Researcher: The target is a DUF1918 domain-containing protein from Arthrobacter: MTSQQSALTDFSALERGQQITLRHHTGNQFSGVLEDRADDASVVWIRLDDGAGRRLFHHEDGYVVGG
The starting nanobody, numbered sequentially along its chain, is: QVQLVESGGGLVQAGDSLRLSCAASGRTSSNFVYAWFRQAPGKEREFVAAIWDKDRITYYADSVRGRFTISKDNAKNTVNLRMNSLKSEDTAIYYCAAVRRRPGINLEDEDEYDYWGQGTQVTVSS

Folding the sequences together gives this model.
């Protein structure tokens, strides 16, 4: 159930090794290094700055790239 | 309300291949992540591989990358682990696990997963 079927986040310009922040309108935020991206840019793998592991985000998850 | 049953374990020789299957039943969806973990005697359970059903996204532990392949047969709702070039260090009980994915999931963390099978033994003799 995703009442915010809003625009997909555009991951296509992100590059491996790039420091990024992903923010959700609810205030949730994750910061880390992009380790991998799917060829179609549908998902990204972020290694969080705090050592809390590699995390998977989908472009439909409602997180936007901050900058 | 999700049940997982592993099969396909056994005794094999180093260098052999083996295919494990995990039959999933109950209230599953395409947003589920399925994973294999393994636990050797006296060691902590460790991540092996995962597949997110929706986009068929796969991820592997470094120790098995290139040798193991995870896949999902949606018609049978089974998750398979094809294990090639088996080594003695692959000896372990292999567990199937599942969870409905949430944003930022750590696929390697066993604490992320809600549903677990009972395990199937794989023994690789040299």
């Amino acid at each position: 159930m995703t009442s915010q079927q809003s625009a997909l986040t555009d991951f296509s310009a992100l590059e491996r090794g790039q420091q990024i922040t992903l923010r959700h309108h609810t205030g949730n935020q994750f910061s880390g290094v992009l380790e991998d991206r799917a060829d179609d840019a549908s998902v990204v793998w972020i290694r969080l700055d705090d050592g809390a592991g590699r995390r998977l985000f989908h472009h439909e998850d409602g997180y936007v790239v901050g900058g | 309300q999700v049940q997982l049953v592993e099969s396909g374990g056994g005794l094999v020789q180093a260098g052999d291949s083996l295919r494990l299957s995990c039959a999933a039943s109950g209230r599953t969806s395409s947003n589920f992540v399925y994973a294999w973990f393994r636990q050797a005697p006296g060691k902590e359970r460790e991540f092996v591989a995962a597949i997110w059903d929706k986009d068929r996204i796969t991820y592997y532990a470094d120790s098995v990358r290139g040798r193991f392949t995870i896949s999902k047969d949606n018609a049978k709702n089974t998750v398979n682990l094809r294990m090639n070039s088996l080594k003695s260090e692959d000896t372990a009980i292999y567990y199937c696990a599942a969870v409905r994915r949430r944003p930022g999931i750590n696929l390697e963390d066993e604490d992320e997963y809600d549903y677990w099978g009972q395990g199937t033994q794989v023994t690789v003799s040299s």

Modeller: All structures and outcomes here come from computational prediction, not from measurement.

Researcher: What happens with Y to I at position 59, in the binder's CDR2, plus L to F at position 107, in CDR3?

Modeller: Predicted binding is much weaker. I59 still touches target W45 but loses the tyrosine's packing and hydrogen bond with target R54. F107 adds contact with target L56, yet binder G104 and I105 lose their backbone hydrogen bonds to that residue, which may be the larger cost.

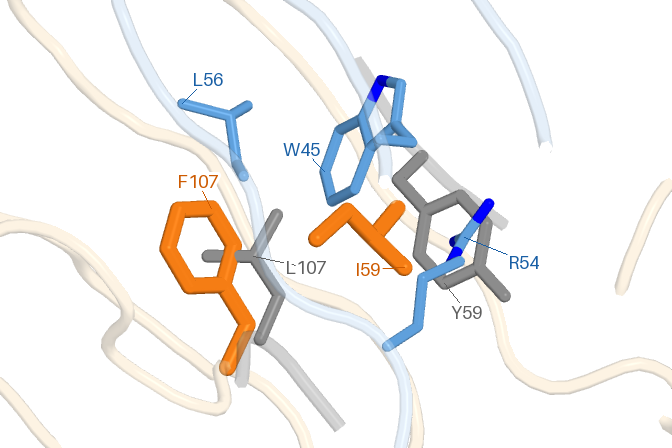
Y to I at position 59 and L to F at position 107 near target W45, R54 and L56, with old side chains gray, new ones orange and target residues blue. The close-ups each come from a single predicted structure, whose polar contacts are dashed; a bond that most other predictions lack is treated as absent in the text.

Researcher: And D to Y at position 55, in CDR2, with L to F at position 107?

Modeller: That ranks lower than the parent, still the starting design. Y55 packs against target H58 and hydrogen-bonds to H58 and E60, but F107 finds no steady partner. Binder K54 loses its salt bridge to target E60, and both backbone bonds to L56 disappear again.

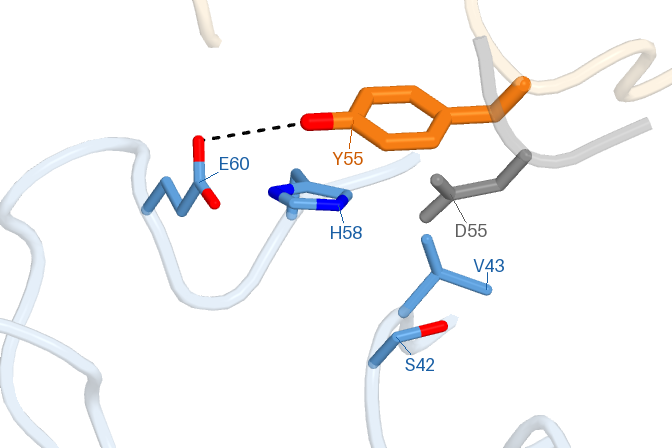
D to Y at position 55, with target S42, V43, H58 and E60.

Researcher: Next is W to Y at position 52, in CDR2, and R to Q at position 101, in CDR3.

Modeller: This falls far behind in the prediction. In the parent, W52 rests against target H58, while R101 bonds to the target's L56 backbone and forms a salt bridge with D61. Glutamine cannot supply that charge, but the variant has no reliable pose in which to check the consequences.

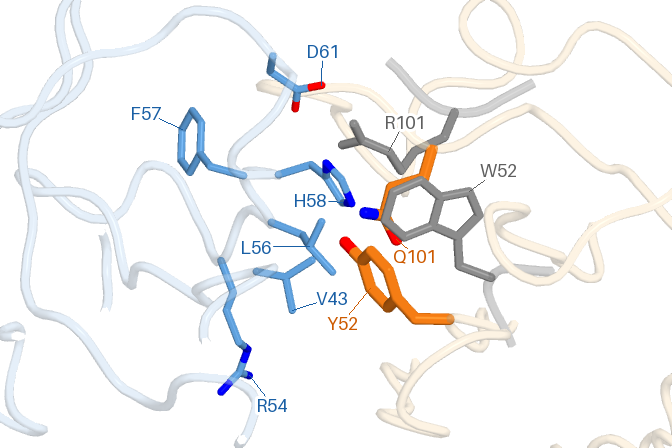
W to Y at position 52 and R to Q at position 101, with target L56, H58 and D61.

Researcher: What about P to Q at position 103 and N to M at position 106, both in CDR3?

Modeller: They are predicted to destabilize the complex greatly, leaving its arrangement uncertain. P103 had packed against target D61 and Y63, and N106 against target R55. Removing proline may loosen the loop, though either mutation could be responsible.

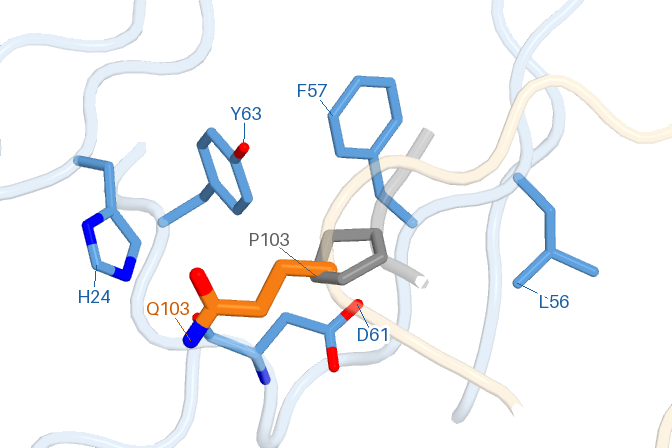
P to Q at position 103, with target D61 and Y63.

Researcher: Then R to M at position 101 with L to I at position 107?

Modeller: It ranks far lower, with no trustworthy pose. Methionine cannot reproduce the arginine's polar bonds to target L56 and D61, and isoleucine changes the shape of the side chain that met target W45.

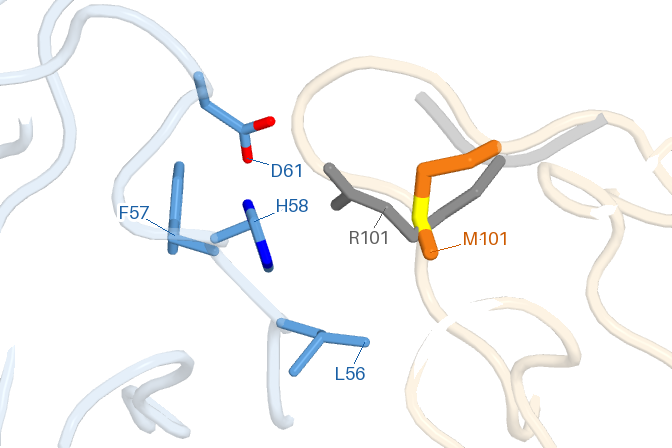
R to M at position 101, laid onto the parent's pose, with target L56, H58 and D61.

Researcher: How about R to V at position 101 and I to L at position 105, also in CDR3?

Modeller: Predicted binding is far weaker, and the binder cannot be placed confidently. Valine is short and nonpolar, so it presumably offers little to target D61. I105 had met target L56 through both backbone and side chain; whether leucine disturbs that is unclear.

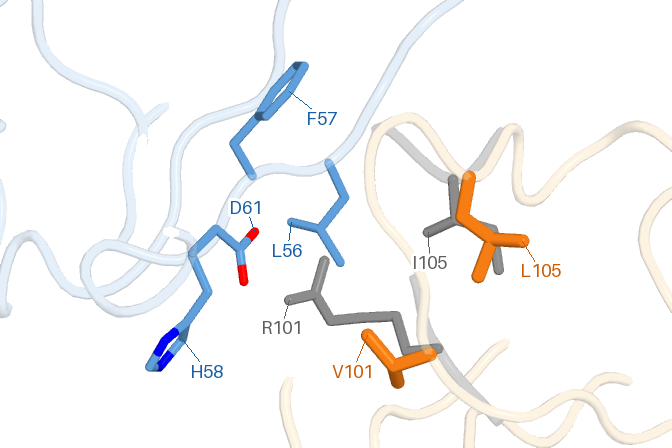
R to V at position 101 and I to L at position 105, laid onto the parent's pose, with target L56 and D61.

Researcher: And R to Y at position 101 with L to F at position 107?

Modeller: The pair comes out ahead in the prediction and becomes the parent. Y101 packs against target D61 and hydrogen-bonds to it, suggesting that a positive charge is dispensable here. F107 contacts target L56 instead of W45, this time without breaking the backbone bonds, although binder Y59 loses its hydrogen bond to target R54. Neither mutation can take sole credit.

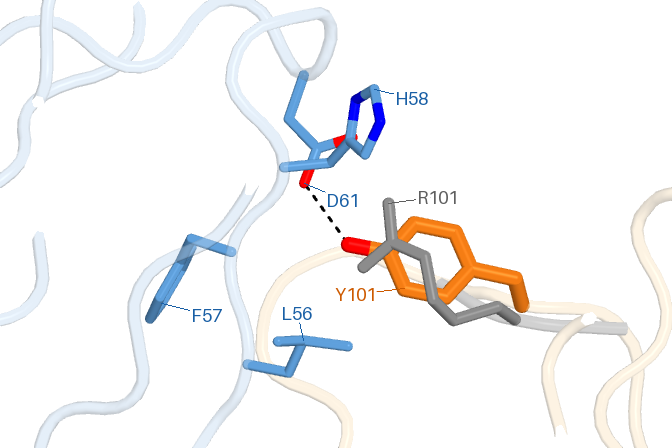
R to Y at position 101, with target L56, H58 and D61.

Researcher: This round has D to F at position 55 and P to L at position 103.

Modeller: These are predicted to weaken binding greatly, and no dependable pose emerges. Phenylalanine cannot make the hydrogen bond D55 had with target H58, and leucine replaces the rigid proline beside target D61 and Y63. Either loss could matter.

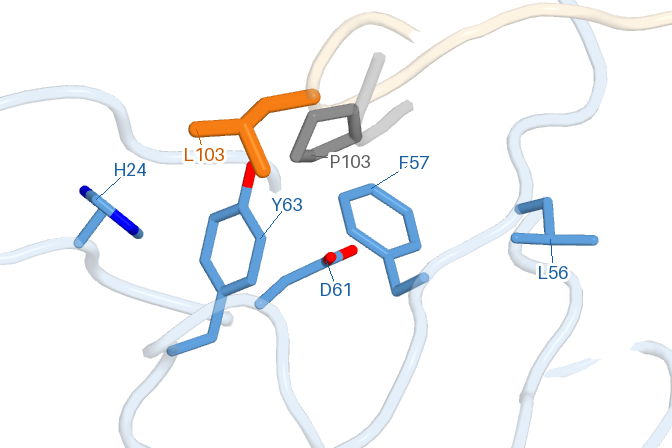
P to L at position 103, with target D61 and Y63.

Researcher: What does F to Y at position 107 do alone?

Modeller: It ranks far lower. Y107 keeps the contact with target L56 and adds W45, so the contacts don't explain the drop. Perhaps the hydroxyl is costly to bury between these hydrophobic residues.

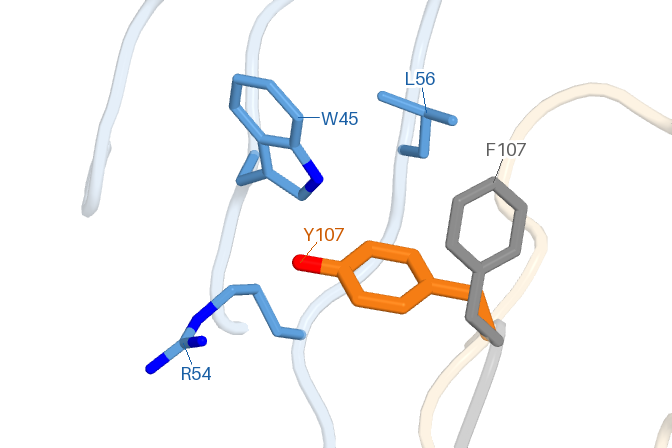
F to Y at position 107, with target W45, R54 and L56.

Researcher: And N to G at position 106?

Modeller: Predicted binding is weaker. Asparagine lay against target R55, whereas glycine only grazes R54 and R55. Binder G104 also loses its backbone hydrogen bond to R55, so N106 probably helps hold the loop in position.

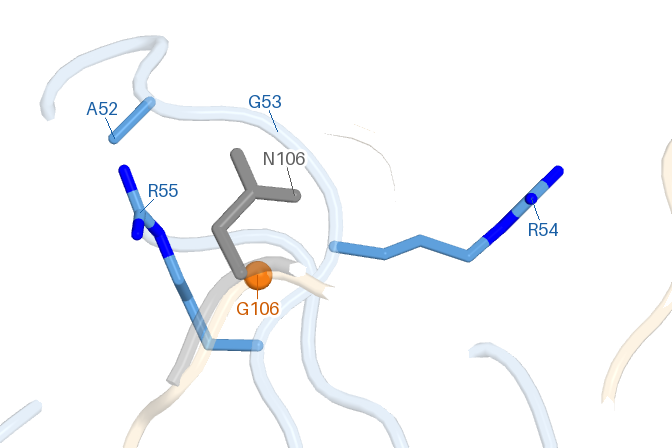
N to G at position 106, with target R54 and R55.

Researcher: What about K to Q at position 54, in the binder's CDR2, with P to W at position 103?

Modeller: The variant comes out far behind in the prediction, without a credible pose. Binder K54 had touched target H58 and paired with E60, a salt bridge glutamine cannot form. Tryptophan may also be too bulky for the proline's place by target D61 and Y63.

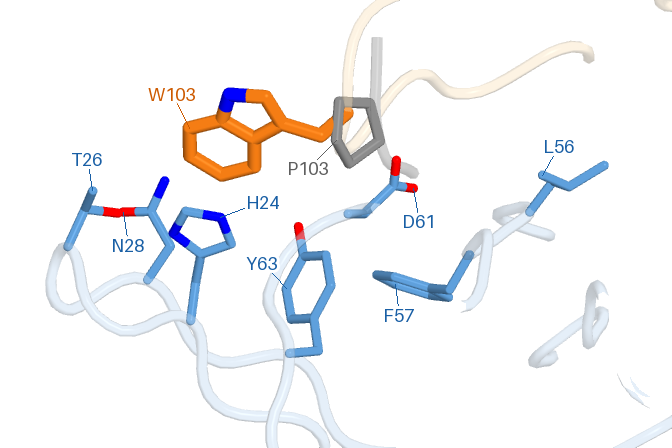
P to W at position 103, with target H24, D61 and Y63.

Researcher: Next, W to L at position 52 and Y to E at position 59.

Modeller: Predicted binding is about the same, so the parent stays. L52 only brushes target H58, where tryptophan packed against L56 and H58. E59 replaces packing on target R54 with a salt bridge and hydrogen-bonds to W45, while binder Y101 gains contact with H58. The gains and losses may cancel.

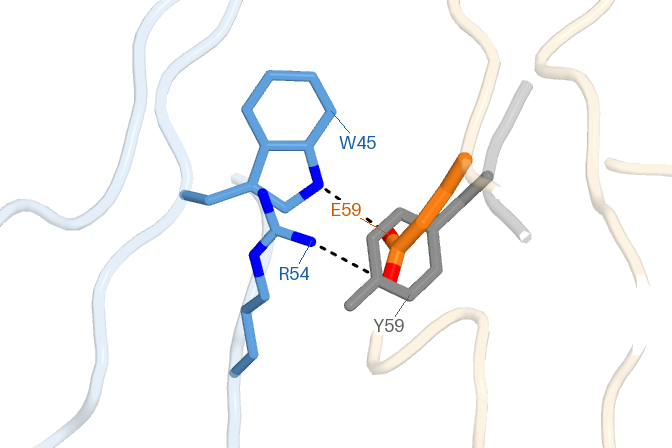
Y to E at position 59, with target W45 and R54.

Researcher: How do D to Y at position 55 and G to A at position 104, in CDR3, fare?

Modeller: They are predicted to stabilize the complex, and both carry forward. Y55 keeps a hydrogen bond to target H58 and adds packing there. A104 preserves the backbone bonds to target R55 and L56, while its methyl group reaches F30 and F57. The added packing plausibly outweighs the lost salt bridge between binder K54 and target E60, though the mutations' shares are unknown.

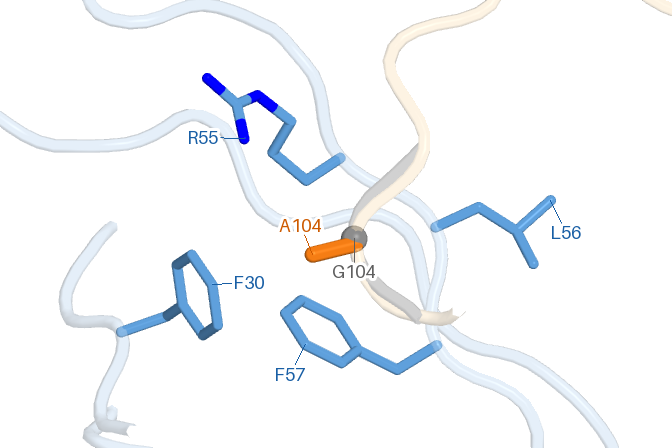
G to A at position 104, with target F30, R55, L56 and F57.

Researcher: And Y to I at position 59, on its own?

Modeller: It ranks higher and becomes the parent. I59 sits against target W45, where Y59 had leaned on R54. Binder W52 shifts from target L56 and H58 to V43, and Y55 gains S42 and V43, suggesting that CDR2 settles onto this largely hydrophobic patch. The same mutation was in the first round's losing pair, so context apparently matters: here the tyrosine had no hydrogen bond left to lose.

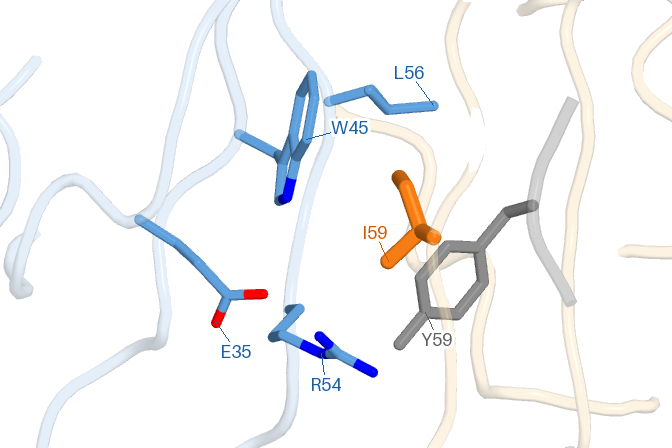
Y to I at position 59, with target W45 and R54.

Researcher: What about I to L at position 105 with E to M at position 108, in CDR3?

Modeller: Predicted binding is weaker. L105 keeps the same contacts with target L56. M108 still touches target R54 but loses glutamate's salt bridge and its hydrogen bond to that residue's backbone. In the framework, Y60 loses its backbone bond to target R54, and R65 its salt bridge to target E35. These polar losses point toward position 108, without isolating it.

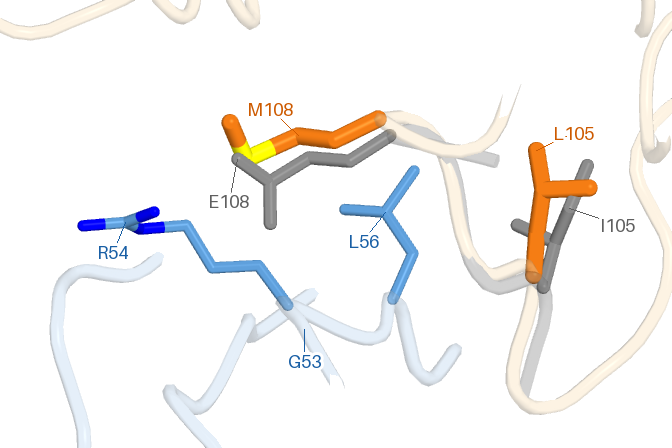
I to L at position 105 and E to M at position 108, with target R54 and L56.

Researcher: And Y to N at position 55 with Y to F at position 101?

Modeller: That ranks far lower. N55 hydrogen-bonds to target S42 and touches V43 but leaves H58. Y101 had packed against and hydrogen-bonded to target L56, H58 and D61; F101 retains only the L56 packing. Binder W52 returns to L56 and H58, while I105 stops packing against L56. The missing hydroxyl at 101 probably matters, though both tyrosines went together.

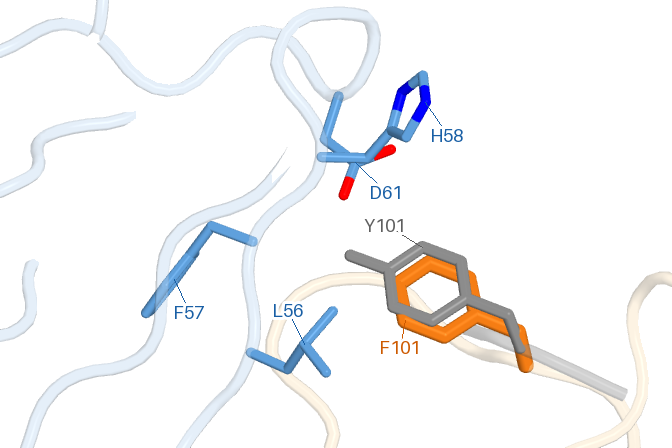
Y to F at position 101, with target L56, H58 and D61.

Researcher: Which design is best overall?

Modeller: The one carrying Y55, I59, Y101, A104 and F107, which ranks far higher than the start and has a confidently predicted interface: QVQLVESGGGLVQAGDSLRLSCAASGRTSSNFVYAWFRQAPGKEREFVAAIWDKYRITIYADSVRGRFTISKDNAKNTVNLRMNSLKSEDTAIYYCAAVRYRPAINFEDEDEYDYWGQGTQVTVSS

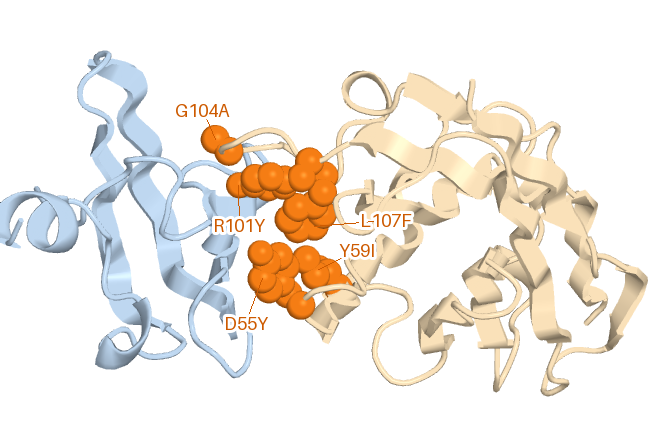
The whole final complex, target pale blue and binder pale orange, with side chains that differ from the start as orange spheres.

Researcher: What does this target want from a binder?

Modeller: The predictions favor a CDR3 that pairs its backbone with the target strand at R55 and L56, through binder positions 104 and 105. Around that, they favor a small alanine at 104 against target F30, F57 and Y63, asparagine at 106 against R55, and phenylalanine at 107 against W45 and L56. Position 101 appears to suit a long side chain able to hydrogen-bond to target D61, with tyrosine in the best design. An acidic residue at 108 complements target R54, and framework D62 and R65 pair with target R47 and E35.

In CDR2, they favor hydrophobic side chains at 52, 57 and 59 over target V43 and W45, with tyrosine at 55 reaching H58.

They disfavor tyrosine at 107, glycine at 106 and combinations that break the backbone pairing. Every variant that replaced P103, or put Q, M, V or F at 101, also ranked far lower, though each carried a second mutation.